Biochemist: This site mixes greasy side chains with charged ones and exposed backbone, so a binder must cover the first without stranding the rest. The target is a PIN domain-containing protein from Cyclobacteriaceae.

Its sequence: MRYLLDTHVVLWIAFDDTQISQKARDILLTDDTEIYLSAISIWEICIKYRLGKLDLKNHTPETLVDGFKRNFECRFLDLEFDDAVSFFNLNADHHKDPFDRMLVWQALQHRLCIISNDEKIHAYKDTGLKLIW

The starting minibinder: GVLNSEKFEKLKDLYEEYKKLETRKSKLELIYKILKKIKKKYKLSLEESIELLDEFFKEMEKRYPELKSSIRFNVFQLMAYYVIDKIHREEQ

Computed backbone of the complex, before any changes:
Amino acid sequence: MRYLLDTHVVLWIAFDDTQISQKARDILLTDDTEIYLSAISIWEICIKYRLGKLDLKNHTPETLVDGFKRNFECRFLDLEFDDAVSFFNLNADHHKDPFDRMLVWQALQHRLCIISNDEKIHAYKDTGLKLIW
Amino acid sequence: GVLNSEKFEKLKDLYEEYKKLETRKSKLELIYKILKKIKKKYKLSLEESIELLDEFFKEMEKRYPELKSSIRFNVFQLMAYYVIDKIHREEQ
Repeated sequence: MRYLLDTHVVLWIAFDDTQISQKARDILLTDDTEIYLSAISIWEICIKYRLGKLDLKNHTPETLVDGFKRNFECRFLDLEFDDAVSFFNLNADHHKDPFDRMLVWQALQHRLCIISNDEKIHAYKDTGLKLIW
Repeated sequence: GVLNSEKFEKLKDLYEEYKKLETRKSKLELIYKILKKIKKKYKLSLEESIELLDEFFKEMEKRYPELKSSIRFNVFQLMAYYVIDKIHREEQ
């Protein structure tokens, strides 16, 4: 199965492993598991970092991404033009955060299971979204 | 606690070897091999194994404050706790 990290999980893998559930940890570290990091998460991190709302522990978003790539095997998911255009078809509106909504849409279009503990993201299971925590 | 000088040096040596590896698989295999040996030698329960790791990581950050912001060290912690849990599950 293929998995998509929500933004908080990216930060927890990088800086605070104690926040990751046992089930999520097993998935993240099982051999042969395909784990994806979305450009949407990086964009959100960049915005929050510039606003002073995110502590990256002496990292910039660039050094965070480089360190993450070097130390945690994952694949990168770009925001494709077709995903951006088709986003208007996401009928459910459980969450106001445009980053989380686009992440949900990417997961639906690419058949990815989101690893997240966010109750508002989990509410999207009514769209057929696969979720785990 | 559970941590002593001998166990600290074994765990520190583990981290030094871990830093040389590139793949998730090789890292997990190394951690498994070493943590299993430590658990057997000192007859550690699951609780004692977790306490050992807790104490080791705190002591490393105390001695080497730069580790508090190290992504590599945090990923190592993630893997170590995963491996300890896996080792004890296999014994049940």

Structural biologist: The structures and the effects judged at their interface are all computed, not measured. Changes are always in the binder, and the partners I name for them belong to the target. Each step builds on the current lead, initially the starting design.

Biochemist: Take Lys25Met/Leu28Val/Leu78Ala. Binder Lys25 and Leu28, in helix 2, touch target Asp31 and Leu29 respectively. Leu78, in helix 5, lies against Asp17, Ile20 and Arg25.

Structural biologist: This is expected to be a much weaker binder, and no reliable placement emerges. Shrinking both leucines plausibly removes nonpolar cover, but the changes cannot be separated.

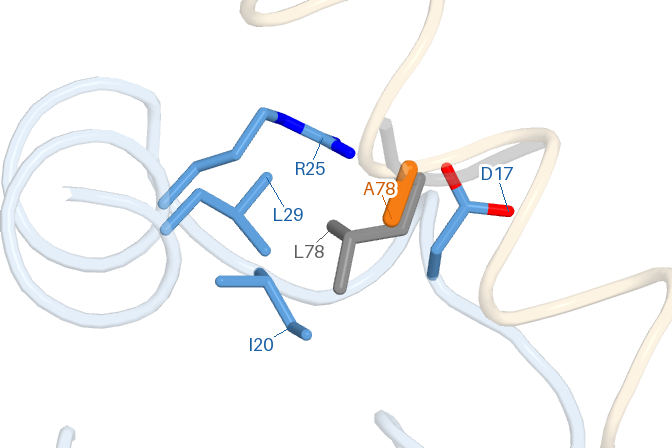
Leu78Ala near target Asp17, Ile20, Arg25 and Leu29, with the old side chain gray, the new orange and target residues blue. Dashes in these pictures mark polar contacts in a single prediction; a bond that most other predictions lack is treated as absent in the text.

Biochemist: And Arg24Ser/Met79Val? Arg24 hydrogen-bonds to the backbone of target Leu28 and Thr33 and contacts Leu29 and Glu73. Met79 touches Leu29.

Structural biologist: Predicted binding is essentially unchanged, and the lead stays. Ser24 hydrogen-bonds to Glu73, and Val79 still reaches Leu29. The arginine's long reach seems dispensable here.

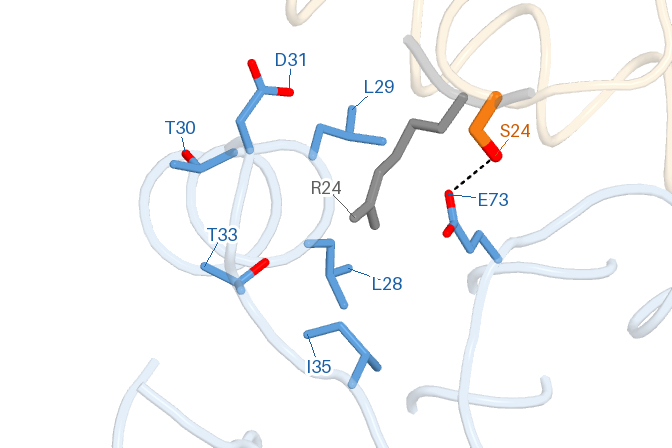
Arg24Ser with target Leu28, Leu29, Thr33 and Glu73.

Biochemist: What about Arg24Tyr/Gln77Tyr? Binder Gln77, in helix 5, only grazes target Asp17.

Structural biologist: The pair is predicted to be very harmful. Tyr24 rests against Leu29, Phe72 and Glu73 without the old hydrogen bonds, Tyr77 meets Asp17, and binder Met79 leaves Leu29. Rings may be poor substitutes beside these acidic groups.

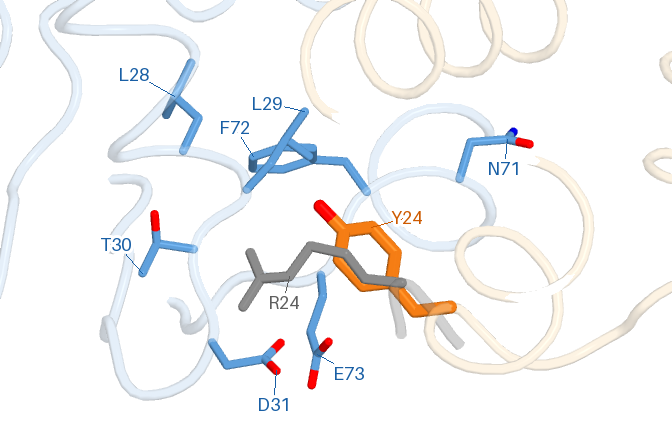
Arg24Tyr with target Leu29, Phe72 and Glu73.

Biochemist: Next, Asn74Gly/Tyr82Ile, both in helix 5. Asn74 hydrogen-bonds to the backbone of target Trp12 and Ile13 and touches Ala14 and Phe15. Tyr82 covers Arg25, Asp26 and Leu29.

Structural biologist: Predicted binding is sharply reduced. Glycine has no side chain to make those bonds, and Ile82 loses Asp26. Either loss could matter, as could glycine's tendency to loosen a helix.

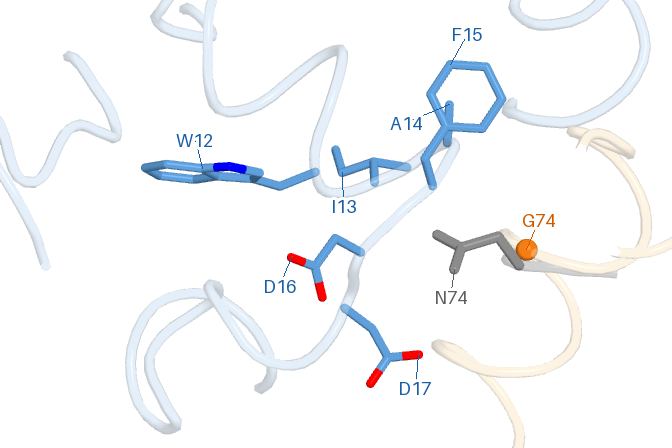
Asn74Gly with target Trp12, Ile13, Ala14 and Phe15.

Biochemist: Thr23Lys/Gln77Arg? Thr23, in a binder loop, brushes target Glu73, much as Gln77 brushes Asp17.

Structural biologist: This is expected to enhance affinity, and it becomes the current lead. Arg77 lies along Asp17 and forms a salt bridge, and binder Asn74 now touches Asp17 too. Lys23 remains marginal, so the charge pair is the likelier cause, though it is not isolated.

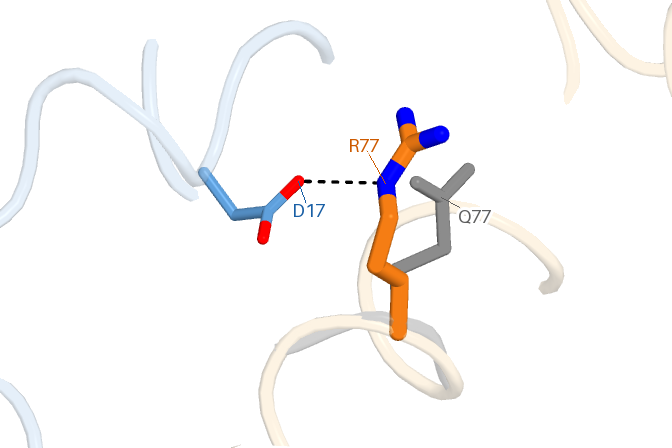
Gln77Arg with target Asp17.

Biochemist: Then Arg24Gln/Lys25Arg/Asp85Glu. Arg24 now bonds to the backbone of target Leu28, Thr30 and Thr33 and contacts Glu73. Lys25 skims Asp31, while Asp85, in helix 5, hydrogen-bonds to Gln22 near the like-charged Asp26.

Structural biologist: A large reduction in affinity is expected. Gln24 and Glu85 hold no lasting contacts, Arg25 meets target Arg70, and binder Asn74 loses its bonds to the target backbone. The interface seems to rearrange, obscuring which change is responsible.

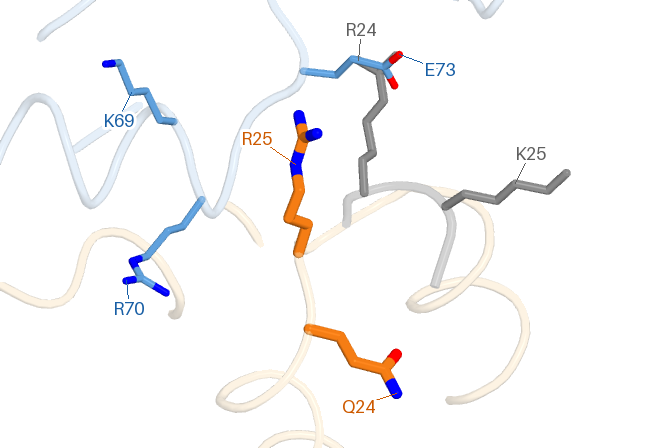
Arg24Gln/Lys25Arg near target Lys69, Arg70 and Glu73, with the old binder laid onto the new pose.

Biochemist: How about Arg24Tyr/Ser69Ala/Asn74Val? Ser69, in helix 4, touches target Lys57 and bonds through its backbone to His59. Arg24 and Asn74 have their bonds to the target backbone.

Structural biologist: That is expected to be a far weaker binder. Ala69 preserves the serine's contacts, but Tyr24 disengages, and Val74 touches Ala14 and Asp17 without hydrogen bonding. Valine probably cannot satisfy the backbone groups that the amide served.

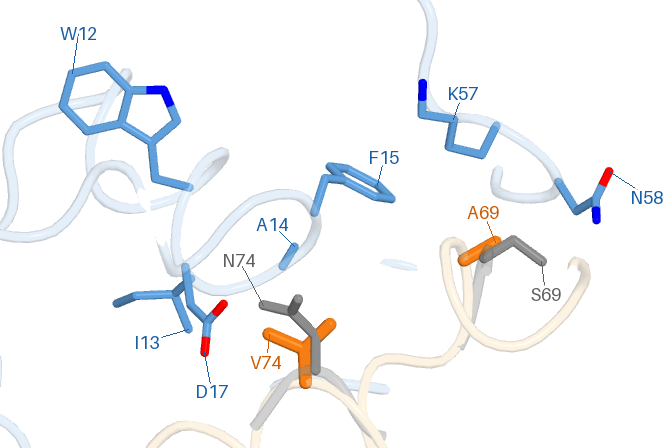
Asn74Val/Ser69Ala with target Trp12, Ile13, Ala14, Asp17 and Lys57.

Biochemist: Lys68His/Arg77Tyr? Binder Lys68 hardly reaches target Lys57, and Arg77 pairs with Asp17.

Structural biologist: Predicted binding is greatly reduced. His68 finds no stable partner, and Tyr77 touches Asp17 without a salt bridge. That suggests charge matters more there than contact alone.

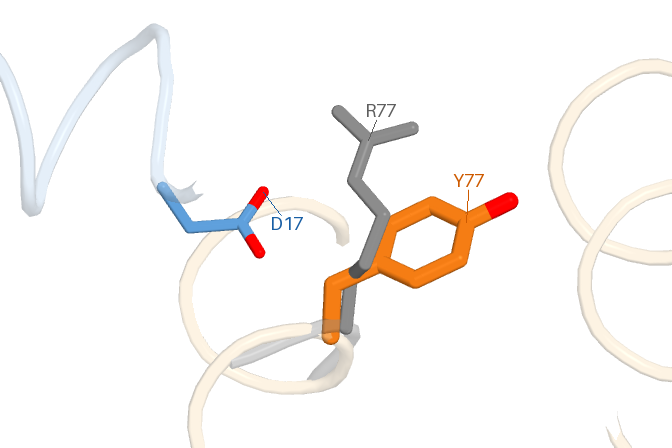
Arg77Tyr with target Asp17.

Biochemist: Consider Lys25Gly/Leu78Lys/Tyr82Val. Lys25 is peripheral, whereas Leu78 and Tyr82 together cover target Asp17, Ile20, Arg25, Asp26 and Leu29.

Structural biologist: These are predicted to be strongly harmful. The binder shifts, with Lys78 bonding to the Trp12 and Ile13 backbone and pairing with Asp16, while Val82 keeps only Leu29. New polar bonds apparently fail to repay the disrupted packing.

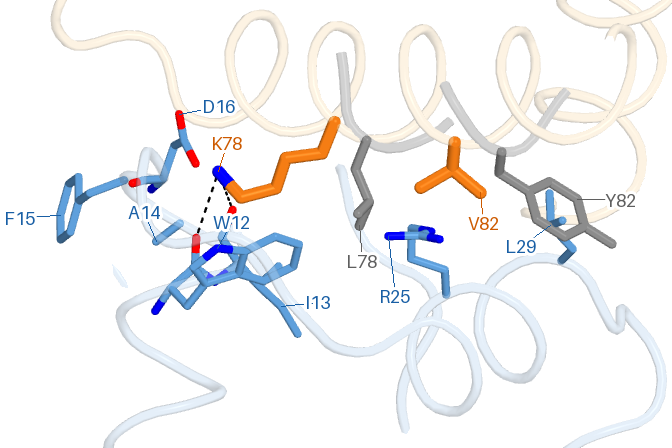
Leu78Lys/Tyr82Val with target Trp12, Ile13, Asp16, Arg25 and Leu29.

Biochemist: What of Ser69Asn/Ile71Thr/Asp85Ala? Ile71, in helix 5, nestles among target Ala14, Phe15, His59, Leu64 and Gly67. Ser69 holds Lys57 and His59, and Asp85 holds Gln22.

Structural biologist: Affinity is expected to fall steeply. Asn69 keeps its partners, but Thr71 gives up Phe15, His59 and Leu64, despite a new bond to the Ala14 backbone. Ala85 loses Gln22, and binder Arg89 loses its salt bridge with Asp26. Threonine is probably too small and polar for that largely hydrophobic pocket.

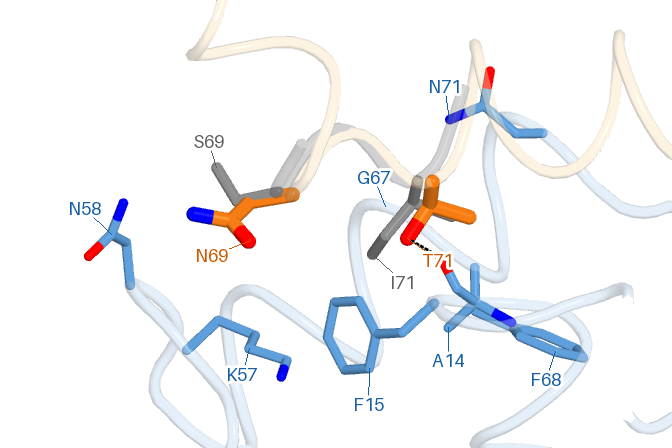
Ile71Thr/Ser69Asn with target Ala14, Phe15, Lys57 and Gly67.

Biochemist: And Arg24Gln/Asp85Glu, leaving Lys25 alone? That again alters the partners of target Glu73 and Gln22.

Structural biologist: Predicted binding is again much reduced, so the earlier loss does not require Lys25Arg. Gln24 merely skims Arg70, Glu85 is unattached, and binder Tyr82 slips off Arg25 and Asp26. A new bridge from binder Lys86 to Asp31 seemingly cannot compensate.

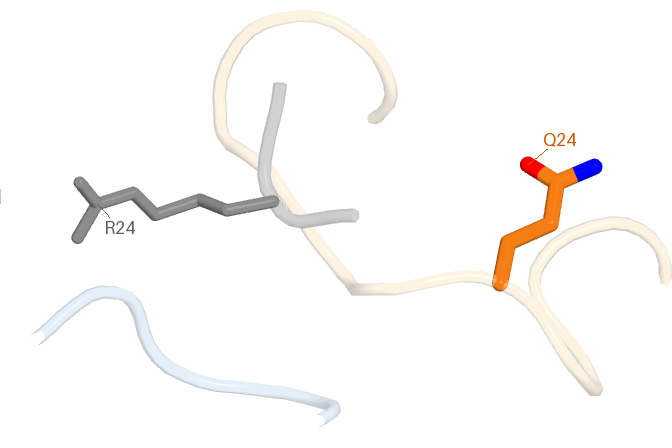
Arg24Gln, with the old binder laid onto the new pose and no target residue close enough to draw.

Biochemist: Ser70Asp/Ile71Pro/Arg72Gly? Binder Ser70, in a loop, grazes target Ala14, Ile71 fills its pocket, and Arg72 leans on Asn71.

Structural biologist: The result is expected to be a much weaker binder. Asp70 stays marginal, Pro71 retains only Ala14 and His59, and Gly72 scarcely reaches Asn71. The pocket is probably underfilled, and the start of helix 5 may be disturbed.

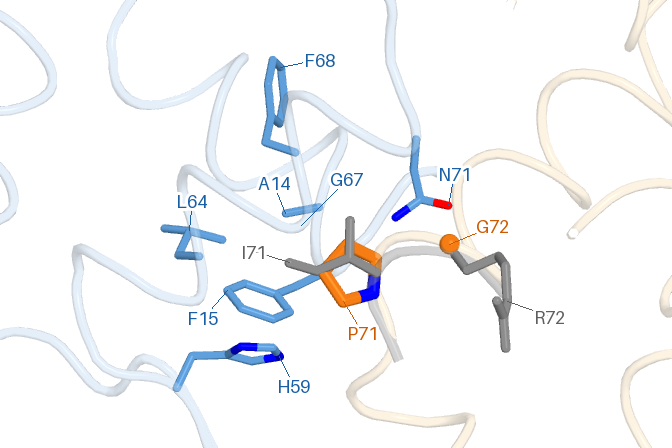
Ile71Pro/Arg72Gly with target Ala14, Phe15, His59, Leu64 and Asn71.

Biochemist: Now Arg24Gln/Glu66Tyr/Arg89Lys. Arg24 has its backbone network, Glu66 in helix 4 has no regular partner, and Arg89 pairs with target Asp26.

Structural biologist: Predicted binding is improved, making this the current lead. Gln24 rests against Glu73 and bonds to its backbone, Lys89 keeps the salt bridge, and Tyr66 stays unengaged. Binder Leu78 trades Ile20 for Leu29. These contacts don't explain the gain. Still, glutamine can evidently work at 24, which casts suspicion on Asp85Glu in the earlier steps.

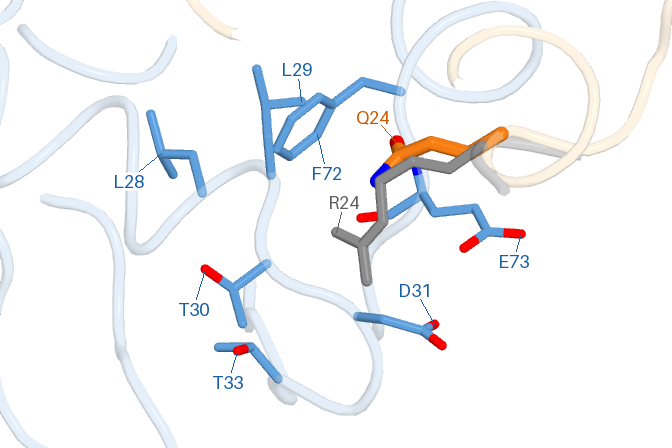
Arg24Gln with target Leu28, Thr30, Thr33 and Glu73.

Biochemist: Lys25Glu/Arg72Tyr? Lys25 just reaches target Asp31, and Arg72 touches Asn71.

Structural biologist: Together they are predicted to be very harmful. Glu25 has no lasting contact, Tyr72 still meets Asn71, and binder Ile71 loses Phe15 while gaining Asn71. The ring may nudge its neighbor within the pocket, or Asp31 may repel the glutamate.

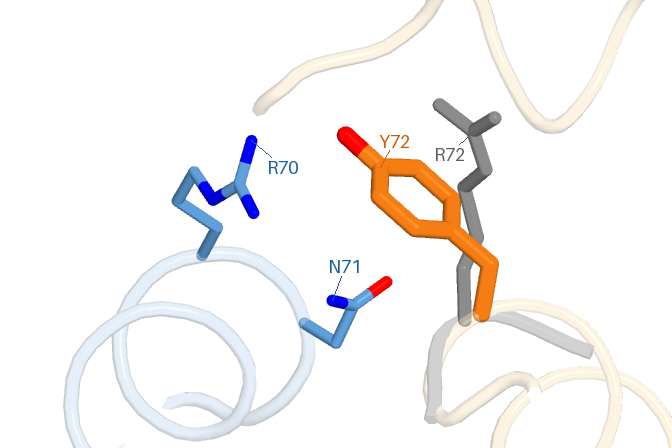
Arg72Tyr with target Arg70 and Asn71.

Biochemist: What about Gln24Asp/Asp85Glu? Gln24 bonds to the backbone of target Glu73, and Asp85 to Gln22.

Structural biologist: This is expected to reduce affinity, though less drastically. Asp24 still bonds to Glu73 but brings a like charge close. Glu85 keeps Gln22 and adds a salt bridge with Arg25. Repulsion at 24 is plausible, yet every variant carrying Glu85 has also fared worse.

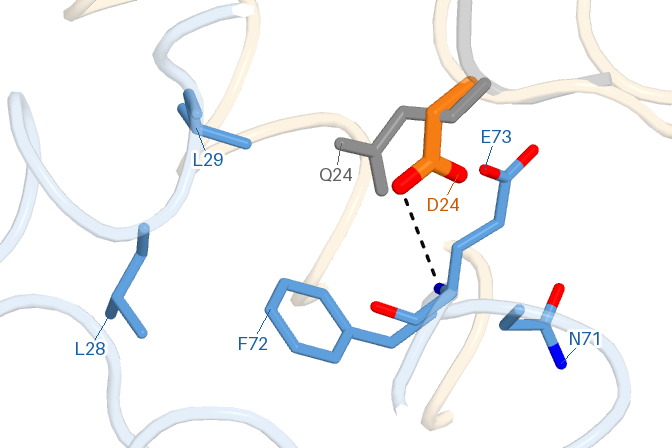
Gln24Asp with target Leu29, Phe72 and Glu73.

Biochemist: Ser69Thr/Arg77Asp/Tyr82Arg? The old residues meet target Lys57 and His59, Asp17, and the patch around Arg25, respectively.

Structural biologist: Predicted binding is severely reduced, with no trustworthy arrangement of the complex. In the lead's geometry, Asp77 would face Asp17 and Arg82 would approach Arg25, so repulsion is a reasonable guess.

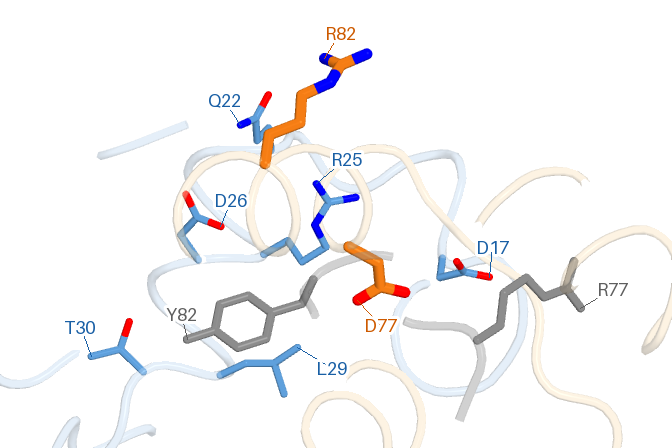
Tyr82Arg/Arg77Asp laid onto the earlier pose, near target Asp17, Arg25, Asp26 and Leu29.

Biochemist: And Asn74Pro/Tyr82Asp? Asn74 grips the backbone of target Trp12 and Ile13, while Tyr82 spans Arg25, Asp26 and Leu29.

Structural biologist: A far weaker binder is expected, and its position is uncertain. Proline cannot donate hydrogen bonds and may strain the helix. Aspartate would replace a broad ring with negative charge beside Asp26.

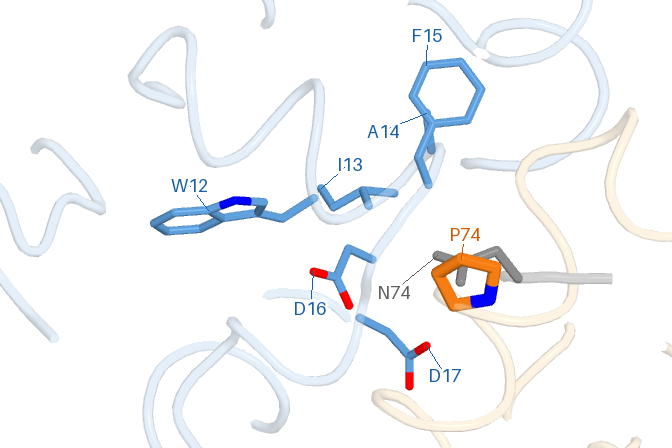
Asn74Pro laid onto the earlier pose, near target Trp12, Ile13, Ala14 and Phe15.

Biochemist: Lys25Phe/Arg72Phe? These again replace the light touch on target Asp31 and the contact with Asn71.

Structural biologist: The pair is expected to reduce affinity greatly. Phe25 is unengaged, Phe72 keeps Asn71, and binder Leu78 loses Leu29. Such modest differences don't account for so large a drop.

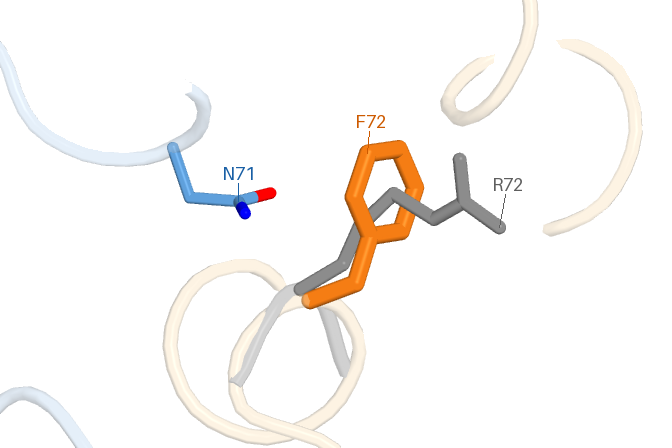
Arg72Phe with target Asn71.

Biochemist: Then Lys27Val/Lys68Met/Arg72Gln. Binder Lys27 brushes target Arg70 and Asn71, Lys68 brushes Lys57, and Arg72 rests on Asn71.

Structural biologist: This is predicted to be highly harmful, and no dependable docking results. Each change removes a positive charge, which might matter against a target with many acidic residues, but the old contacts offer little explanation.

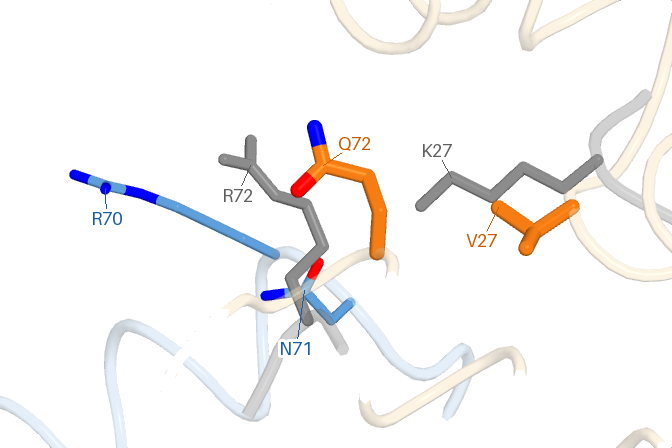
Lys27Val/Arg72Gln laid onto the earlier pose, near target Arg70 and Asn71.

Biochemist: Which design comes out best overall?

Structural biologist: The one carrying Thr23Lys/Arg24Gln/Glu66Tyr/Gln77Arg/Arg89Lys. It is expected to be a much stronger binder than the starting design, and its interface is confidently predicted.

Its sequence: GVLNSEKFEKLKDLYEEYKKLEKQKSKLELIYKILKKIKKKYKLSLEESIELLDEFFKEMEKRYPYLKSSIRFNVFRLMAYYVIDKIHKEEQ

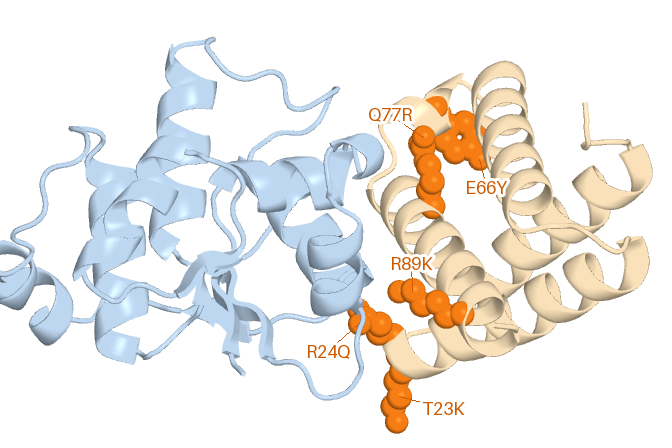
The final complex, with the target pale blue, the binder pale orange and side chains differing from the start as orange spheres.

Biochemist: So what does this target want?

Structural biologist: The predictions favor an interface carried by binder helix 5, although changes always come in groups, so individual roles are inferred. They favor hydrophobic Ile71 in the pocket by target Phe15 and Leu64, the Asn74 amide against the backbone of Trp12 and Ile13, and positive Arg77 opposite Asp17. Binder Leu78 and Tyr82 supply bulk over target Arg25 and Leu29. Short, acidic Asp85 serves target Gln22, and a positive side chain at 89 pairs with Asp26. Binder Arg72 is best kept beside target Asn71.

At the edges, binder position 24 accepts arginine, serine or glutamine near target Glu73, while position 69 bonds to His59 through its backbone. The predictions discourage tyrosine or aspartate at 24, rings at 72 or 77, glutamate at 85, and glycine or proline early in helix 5. They also disfavor shrinking or charging the side chains at 78 and 82, even when that brings new polar bonds.